The starting design is a nanobody directed at an FeS cluster biogenesis domain-containing protein from Bdellovibrionota. All structures and binding effects described here come from computation rather than experiment.

Target sequence: MSDSVIDRDRINTPQIQLEDEARNQLIMMWKFDPTLEDKVFRFSIDGKGCDGFDYACGFDVAHDEDFKVLVEGSENKFFAFDPFAARYMPFVQLDFKQDFQNNTEGFVVTNLAQTDFKGKFWRKDPTKELPLKGQQ

Starting nanobody: QVQLQESGGGLVQPGGSLRLSCAASGSVSGIYYQGWYRQDPGKGRELVALIDTSGRTKYAGSVKGRFTISRDNAKNTVYLEMSSLKPEDTAVYYCNALAEIRRLEFIRFWGQGTQVTVSS

Predicted structure:
Amino acid sequence: MSDSVIDRDRINTPQIQLEDEARNQLIMMWKFDPTLEDKVFRFSIDGKGCDGFDYACGFDVAHDEDFKVLVEGSENKFFAFDPFAARYMPFVQLDFKQDFQNNTEGFVVTNLAQTDFKGKFWRKDPTKELPLKGQQ
Amino acid sequence: QVQLQESGGGLVQPGGSLRLSCAASGSVSGIYYQGWYRQDPGKGRELVALIDTSGRTKYAGSVKGRFTISRDNAKNTVYLEMSSLKPEDTAVYYCNALAEIRRLEFIRFWGQGTQVTVSS
């Protein structure tokens, strides 16, 4: 068994600022496409650079360890964060925006706590640690 | 990336028929569904029809019974068969596709549009 198991009990469920257009698009996509019926909308950390984490979001299968948040305007659809994402994305904004240069549209995620996780040295702050089981 | 190319628009008399085509190319294996929207001058784009990769469809009420959307999976091409056309169907018709181009990256792609004009 790995000693590096994240302690979910020490992580707060994230909060999402869901913009109207993103909510409308999510509800439409879930209602139309039956392959999405059992899927969650996942927020994920995609990488890390000098400007903090990079983020991704999209439809995905649910996992038992997920933190789930009911999607406003749905009866039974959920946002999901794995424990790592939940620790470092405590407050996010989700929008759906046009990219006129590419003639496309897509979801845009912003971590409203981004500045807490920028630069080389934020990991030395004990208040920003990832809580692990079997540690104080 | 997904590229979409519409064809088949034109001028037709009321009561007439047209067939629109939308060929998809590029990263097509990630497409969840495709569809047709239309835009009247000075208005936003409105849904006309959707089709997913299993062939499930949805239609706007104003076109139900007159338009049929279909898909050729081998050619990654979606068709809109329009019959009993009315002057109110005059619009630029855009195809679109919702695709996951890589894990957790969902993009809606649009075509350039094709003009349909229903006039005496």

Residues are numbered sequentially along each chain, not by an antibody scheme. The nanobody sits on two neighbouring surfaces. Its Tyr33 in CDR1 and Leu50, Asp52 and Lys58 in CDR2 surround the target's helical Phe32. CDR3 lies across the target's strands at Cys57 to Asp60 and Thr104 to Glu105, and the nanobody's framework Trp110 and Gly111 hydrogen-bond to the target's Asn103.

Each variant makes one mutation in the template, meaning the best design so far, and is compared with it.

## Variant 1: I107Y

Problem: What happens when I107Y puts an aromatic ring into CDR3?

Solution: The predicted effect is strongly negative. Ile107 packs against the target's Thr104, whereas the tyrosine variant has no reliable pose. A compact, branched side chain may fit better beside this strand.

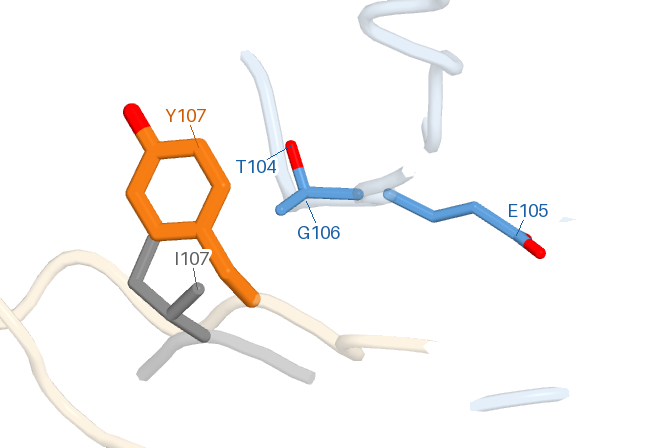
I107Y near target Thr104, with the old side chain gray, the new one orange and target residues blue. In every panel, a dashed line is a polar contact in that particular model; the text follows the consensus of the predictions, so the two can differ.

## Variant 2: L104M

Problem: Can methionine stand in for leucine in CDR3, as in L104M?

Solution: The mutation is predicted to diminish binding sharply. Leu104 rests on the target's Arg42, Cys57, Gly58 and Asp60; with methionine, the complex becomes uncertain. Both are hydrophobic, so leucine's branched shape probably matters.

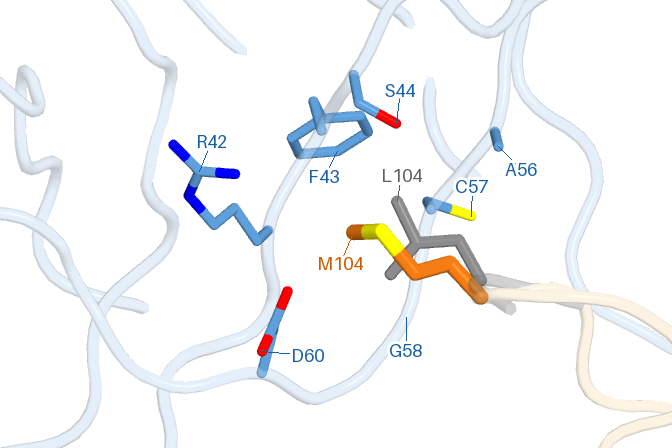
L104M near target Arg42, Cys57, Gly58 and Asp60.

## Variant 3: I51L

Problem: I51L only moves a methyl branch in CDR2. Does that matter?

Solution: It is predicted to diminish binding. Ile51 merely grazes the target's Phe32, yet the leucine variant cannot be placed with confidence. So faint a contact does not explain the loss.

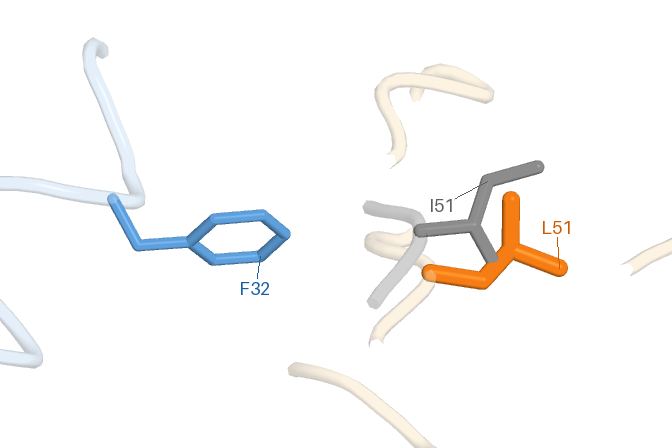
I51L near target Phe32.

## Variant 4: L50F

Problem: How does the nanobody respond to a ring in CDR2, through L50F?

Solution: Predicted binding falls steeply. Leu50 leans on the target's Phe32, and no dependable pose emerges with phenylalanine. Aromatic rings can pack well together, but this spot may lack room for another.

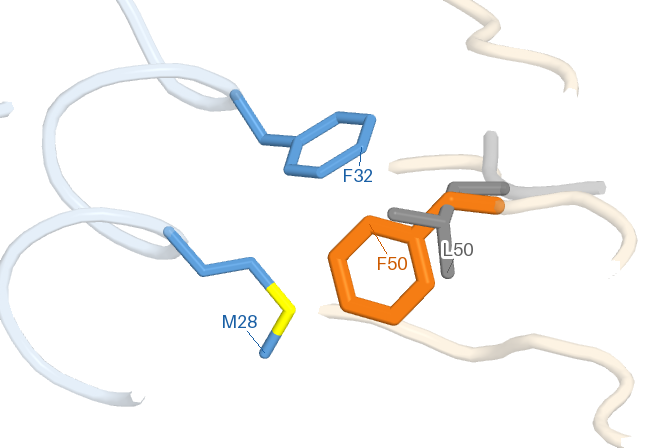
L50F near target Met28 and Phe32.

## Variant 5: Y33W

Problem: Y33W enlarges an aromatic side chain in CDR1. What follows?

Solution: The predicted effect is negative. Tyr33 lies against the target's Phe32, while the tryptophan variant lacks a convincing pose. The double ring may be a poorer match for the space.

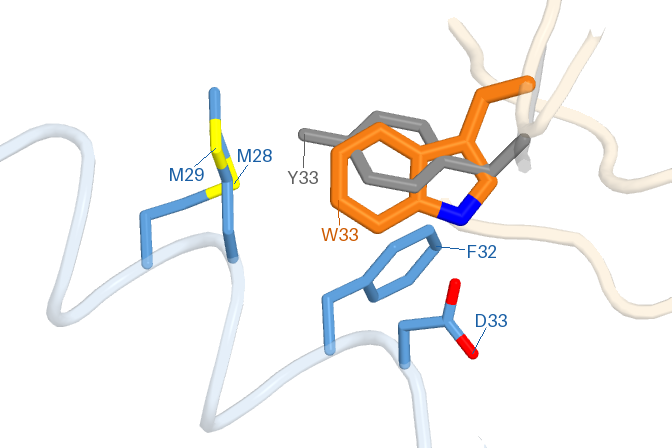
Y33W near target Met28, Met29 and Phe32.

## Variant 6: Y32F

Problem: What does removing one hydroxyl from CDR1 with Y32F do?

Solution: It is predicted to diminish binding greatly. The nanobody's Tyr32 only brushes the target's Asp33, Thr35 and Leu36, and the phenylalanine variant's placement is uncertain. A polar tip may suit this partly polar patch, though these light contacts hardly explain so large a drop.

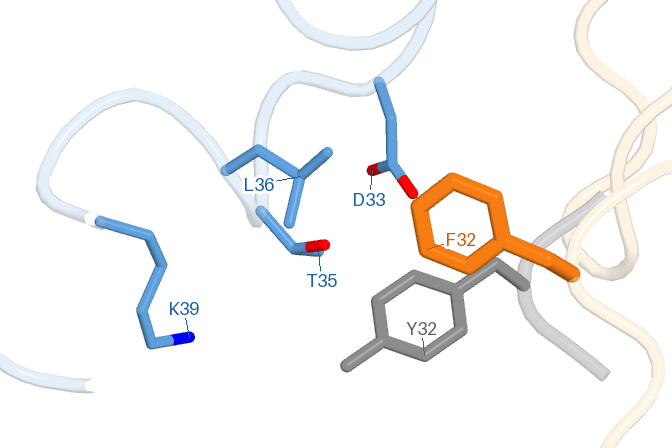
Y32F near target Asp33, Thr35 and Leu36.

## Variant 7: F106Y

Problem: And what about adding a hydroxyl in CDR3 with F106Y?

Solution: A strongly negative effect is predicted. Phe106 covers the target's Gly58 and Phe59, but tyrosine yields no trustworthy pose. Burying a hydroxyl without a hydrogen-bond partner is costly, which may be the difficulty here.

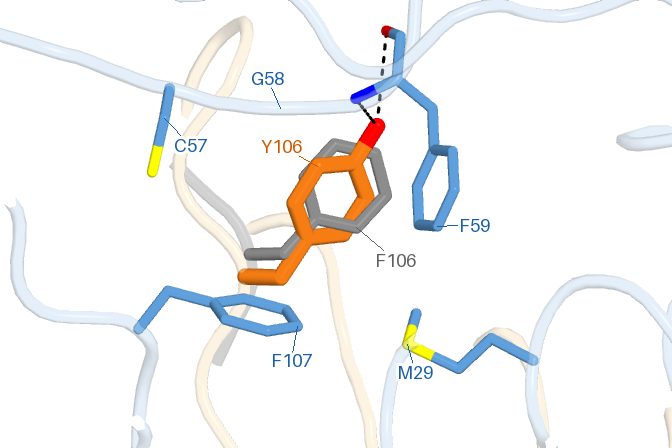
F106Y near target Met29, Gly58 and Phe59.

## Variant 8: Y33V

Problem: Y33V makes CDR1 position 33 smaller. How does it fare?

Solution: The mutation is predicted to diminish binding severely. Valine replaces the ring that meets the target's Phe32, and the pose becomes unreliable. Since tryptophan also loses ground, though less, the site appears to favor a ring of tyrosine's size.

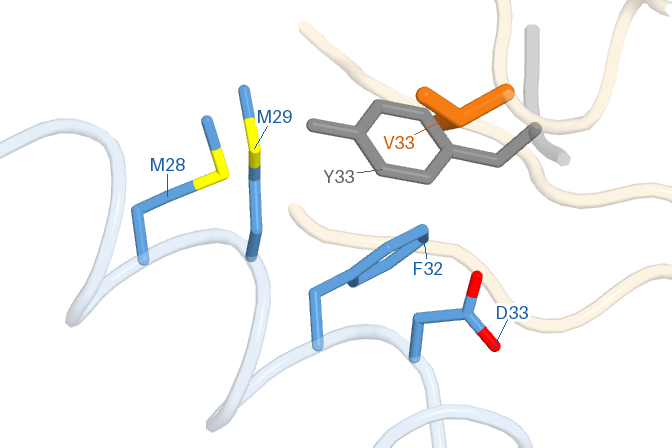
Y33V near target Met28, Met29 and Phe32.

## Variant 9: L50N

Problem: What if L50N makes CDR2 position 50 polar at a similar size?

Solution: The predicted effect is heavily negative. Leucine offers the target's Phe32 a hydrocarbon surface, while asparagine offers an amide and gives no credible pose. Together with L50F, this suggests a need for both hydrophobicity and moderate size.

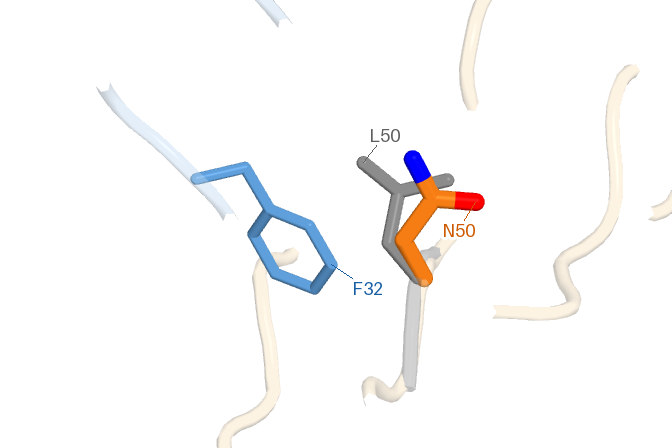
L50N, laid onto the template's pose, near target Phe32.

## Variant 10: Y32R

Problem: Y32R brings a positive charge to CDR1. What is the result?

Solution: It is predicted to boost binding. Where tyrosine makes only glancing contact, the nanobody's Arg32 forms a salt bridge with the target's Asp33 and a hydrogen bond to Thr35. Given the loss with phenylalanine, this patch seems to reward polar partners. Y32R enters the template.

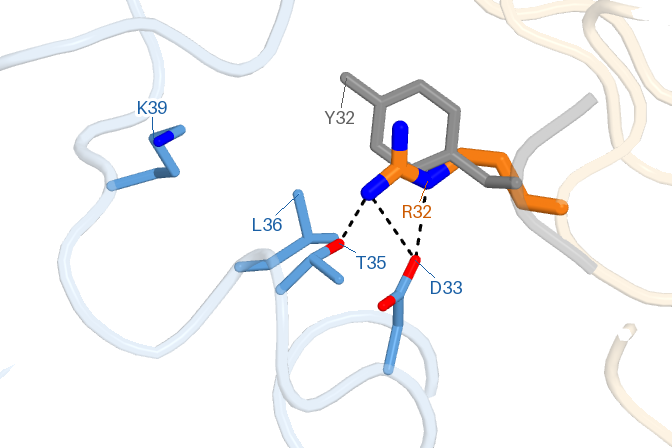
Y32R near target Asp33, Thr35 and Leu36.

## Variant 11: R103Y

Problem: What comes of removing a charge from CDR3 with R103Y?

Solution: The predicted effect is negative. The nanobody's Arg103 forms a salt bridge with the target's Asp60 but sits near the like-charged Arg42. Tyrosine removes that repulsion and hydrogen-bonds to Asp60, yet the salt bridge is apparently worth more. The template keeps arginine.

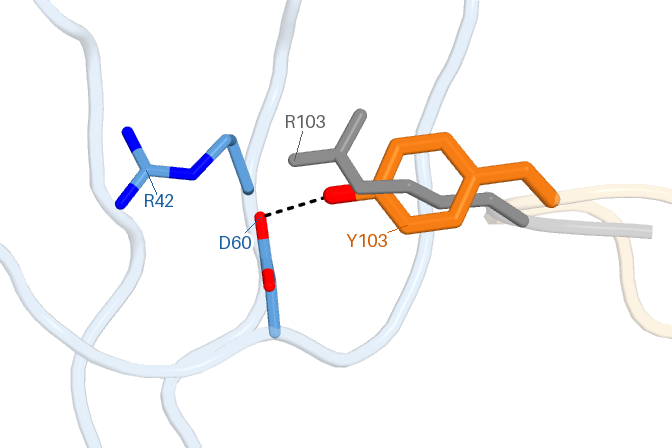
R103Y near target Arg42 and Asp60.

## Variant 12: R56E

Problem: R56E reverses a charge in CDR2. Which way does binding move?

Solution: It is predicted to diminish. In the template, the nanobody's Arg56 packs against the target's Pro34, whereas the shorter glutamate just skims Phe32. Lost packing is a plausible cause, although length and charge change together.

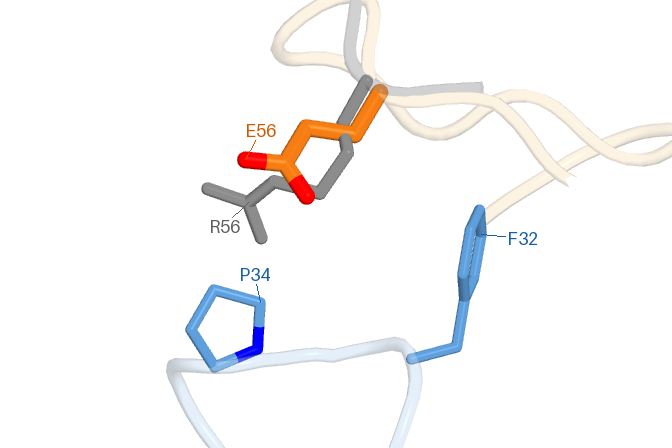
R56E near target Phe32 and Pro34.

## Variant 13: D52N

Problem: Does it matter if D52N turns a CDR2 acid into an amide?

Solution: The predicted effect is positive. Asn52 keeps aspartate's packing on the target's Phe32 and adds a hydrogen bond to its backbone. Unlike charged aspartate, asparagine can donate such a bond, which probably helps.

Nearby, the nanobody's Tyr33 gains contact with the target's Met29, its Arg56 leaves Pro34, and its Lys58 is no longer close to the target's like-charged Lys31. These shifts may also count. The template now carries Y32R+D52N.

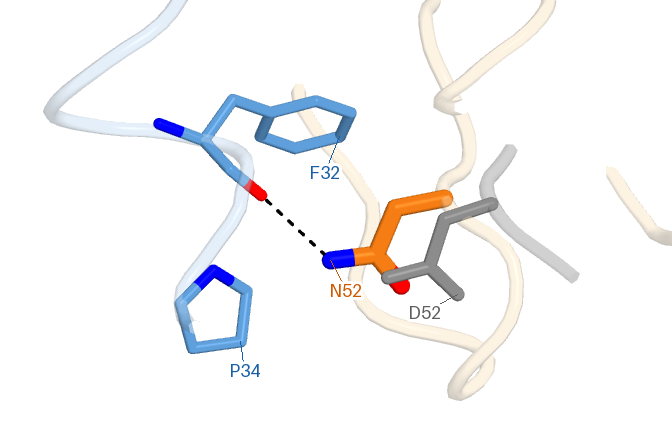
D52N near target Phe32 and Pro34.

## Variant 14: K58S

Problem: K58S shortens and neutralizes a CDR2 side chain. What changes?

Solution: Predicted binding stays about level. The nanobody's Lys58 has only marginal contact with the target's Phe32 in this template, while serine packs against it. An added contact need not bring a gain, and lysine stays.

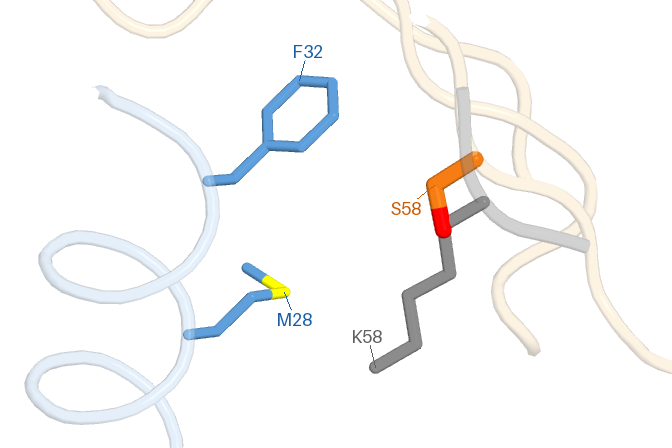
K58S near target Met28 and Phe32.

## Variant 15: F109R

Problem: How does trading a CDR3 ring for a charge, with F109R, turn out?

Solution: It is predicted to diminish binding markedly. Arginine still touches the target's Thr104, as Phe109 does, and adds a hydrogen bond to the backbone of Asn102. These contacts do not account for the loss; perhaps the ring helps hold the loop in shape.

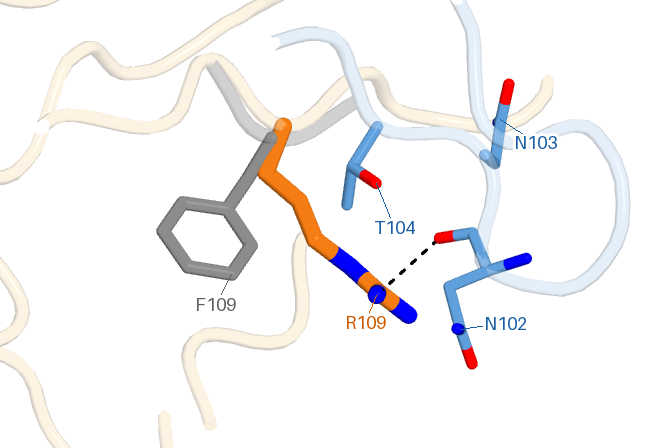
F109R near target Asn102, Asn103 and Thr104.

## Variant 16: L98M

Problem: What does L98M, a leucine-to-methionine swap early in CDR3, do?

Solution: It is predicted to boost binding. Leu98 contacts the target's Met29, and the longer, flexible methionine reaches Phe96 as well. The nanobody's Tyr33 also gains the target's Met28 and its Phe106 gains Met29, while its Arg108 loses a hydrogen bond to Gln25.

Fuller hydrophobic packing likely outweighs that loss. The same swap is unfavorable at position 104, so its value depends on the surroundings. L98M joins the template.

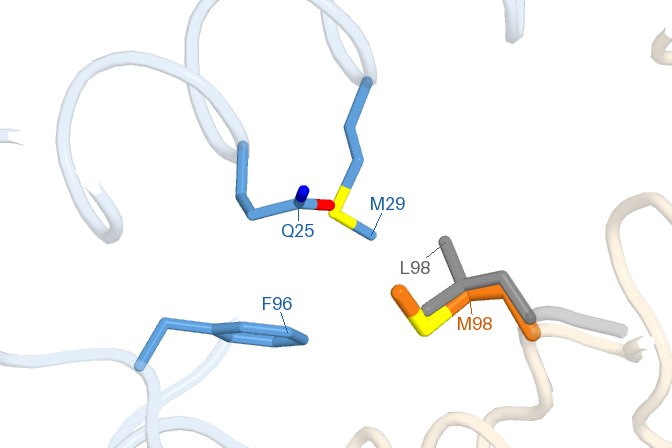
L98M near target Gln25, Met29 and Phe96.

## The resulting design

The best design overall is Y32R+D52N+L98M. It is predicted to bind far better than the starting nanobody, with a confidently modelled interface.

Final sequence: QVQLQESGGGLVQPGGSLRLSCAASGSVSGIRYQGWYRQDPGKGRELVALINTSGRTKYAGSVKGRFTISRDNAKNTVYLEMSSLKPEDTAVYYCNAMAEIRRLEFIRFWGQGTQVTVSS

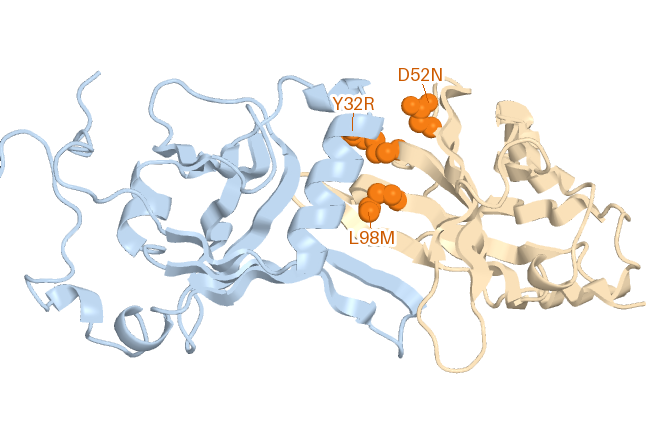
The whole final complex, with the target pale blue, the nanobody pale orange and the side chains of Y32R+D52N+L98M as orange spheres.

## What this target wants

The predictions favor closely fitted packing around the target's Met28, Met29 and Phe32. That means tyrosine at nanobody position 33, leucine at 50 and methionine at 98, which also reaches the target's Phe96. Along the target's strands, they favor the nanobody's Leu104, Phe106, Ile107 and Phe109. The framework hydrogen bonds from Trp110 and Gly111 persist in the final model, though no variant tests them.

Among polar groups, the predictions favor arginines at nanobody positions 32 and 103, paired with the target's Asp33 and Asp60, and a donor such as asparagine at 52 for the backbone of the target's Phe32. Position 58 accepts lysine or serine.

They disfavor resizing the ring at 33, bulk at 50 or 107, polar replacements at 50, 106 or 109, phenylalanine at 32 and glutamate at 56. Even the conservative I51L and L104M are predicted to diminish binding, so similar chemistry does not guarantee a similar fit.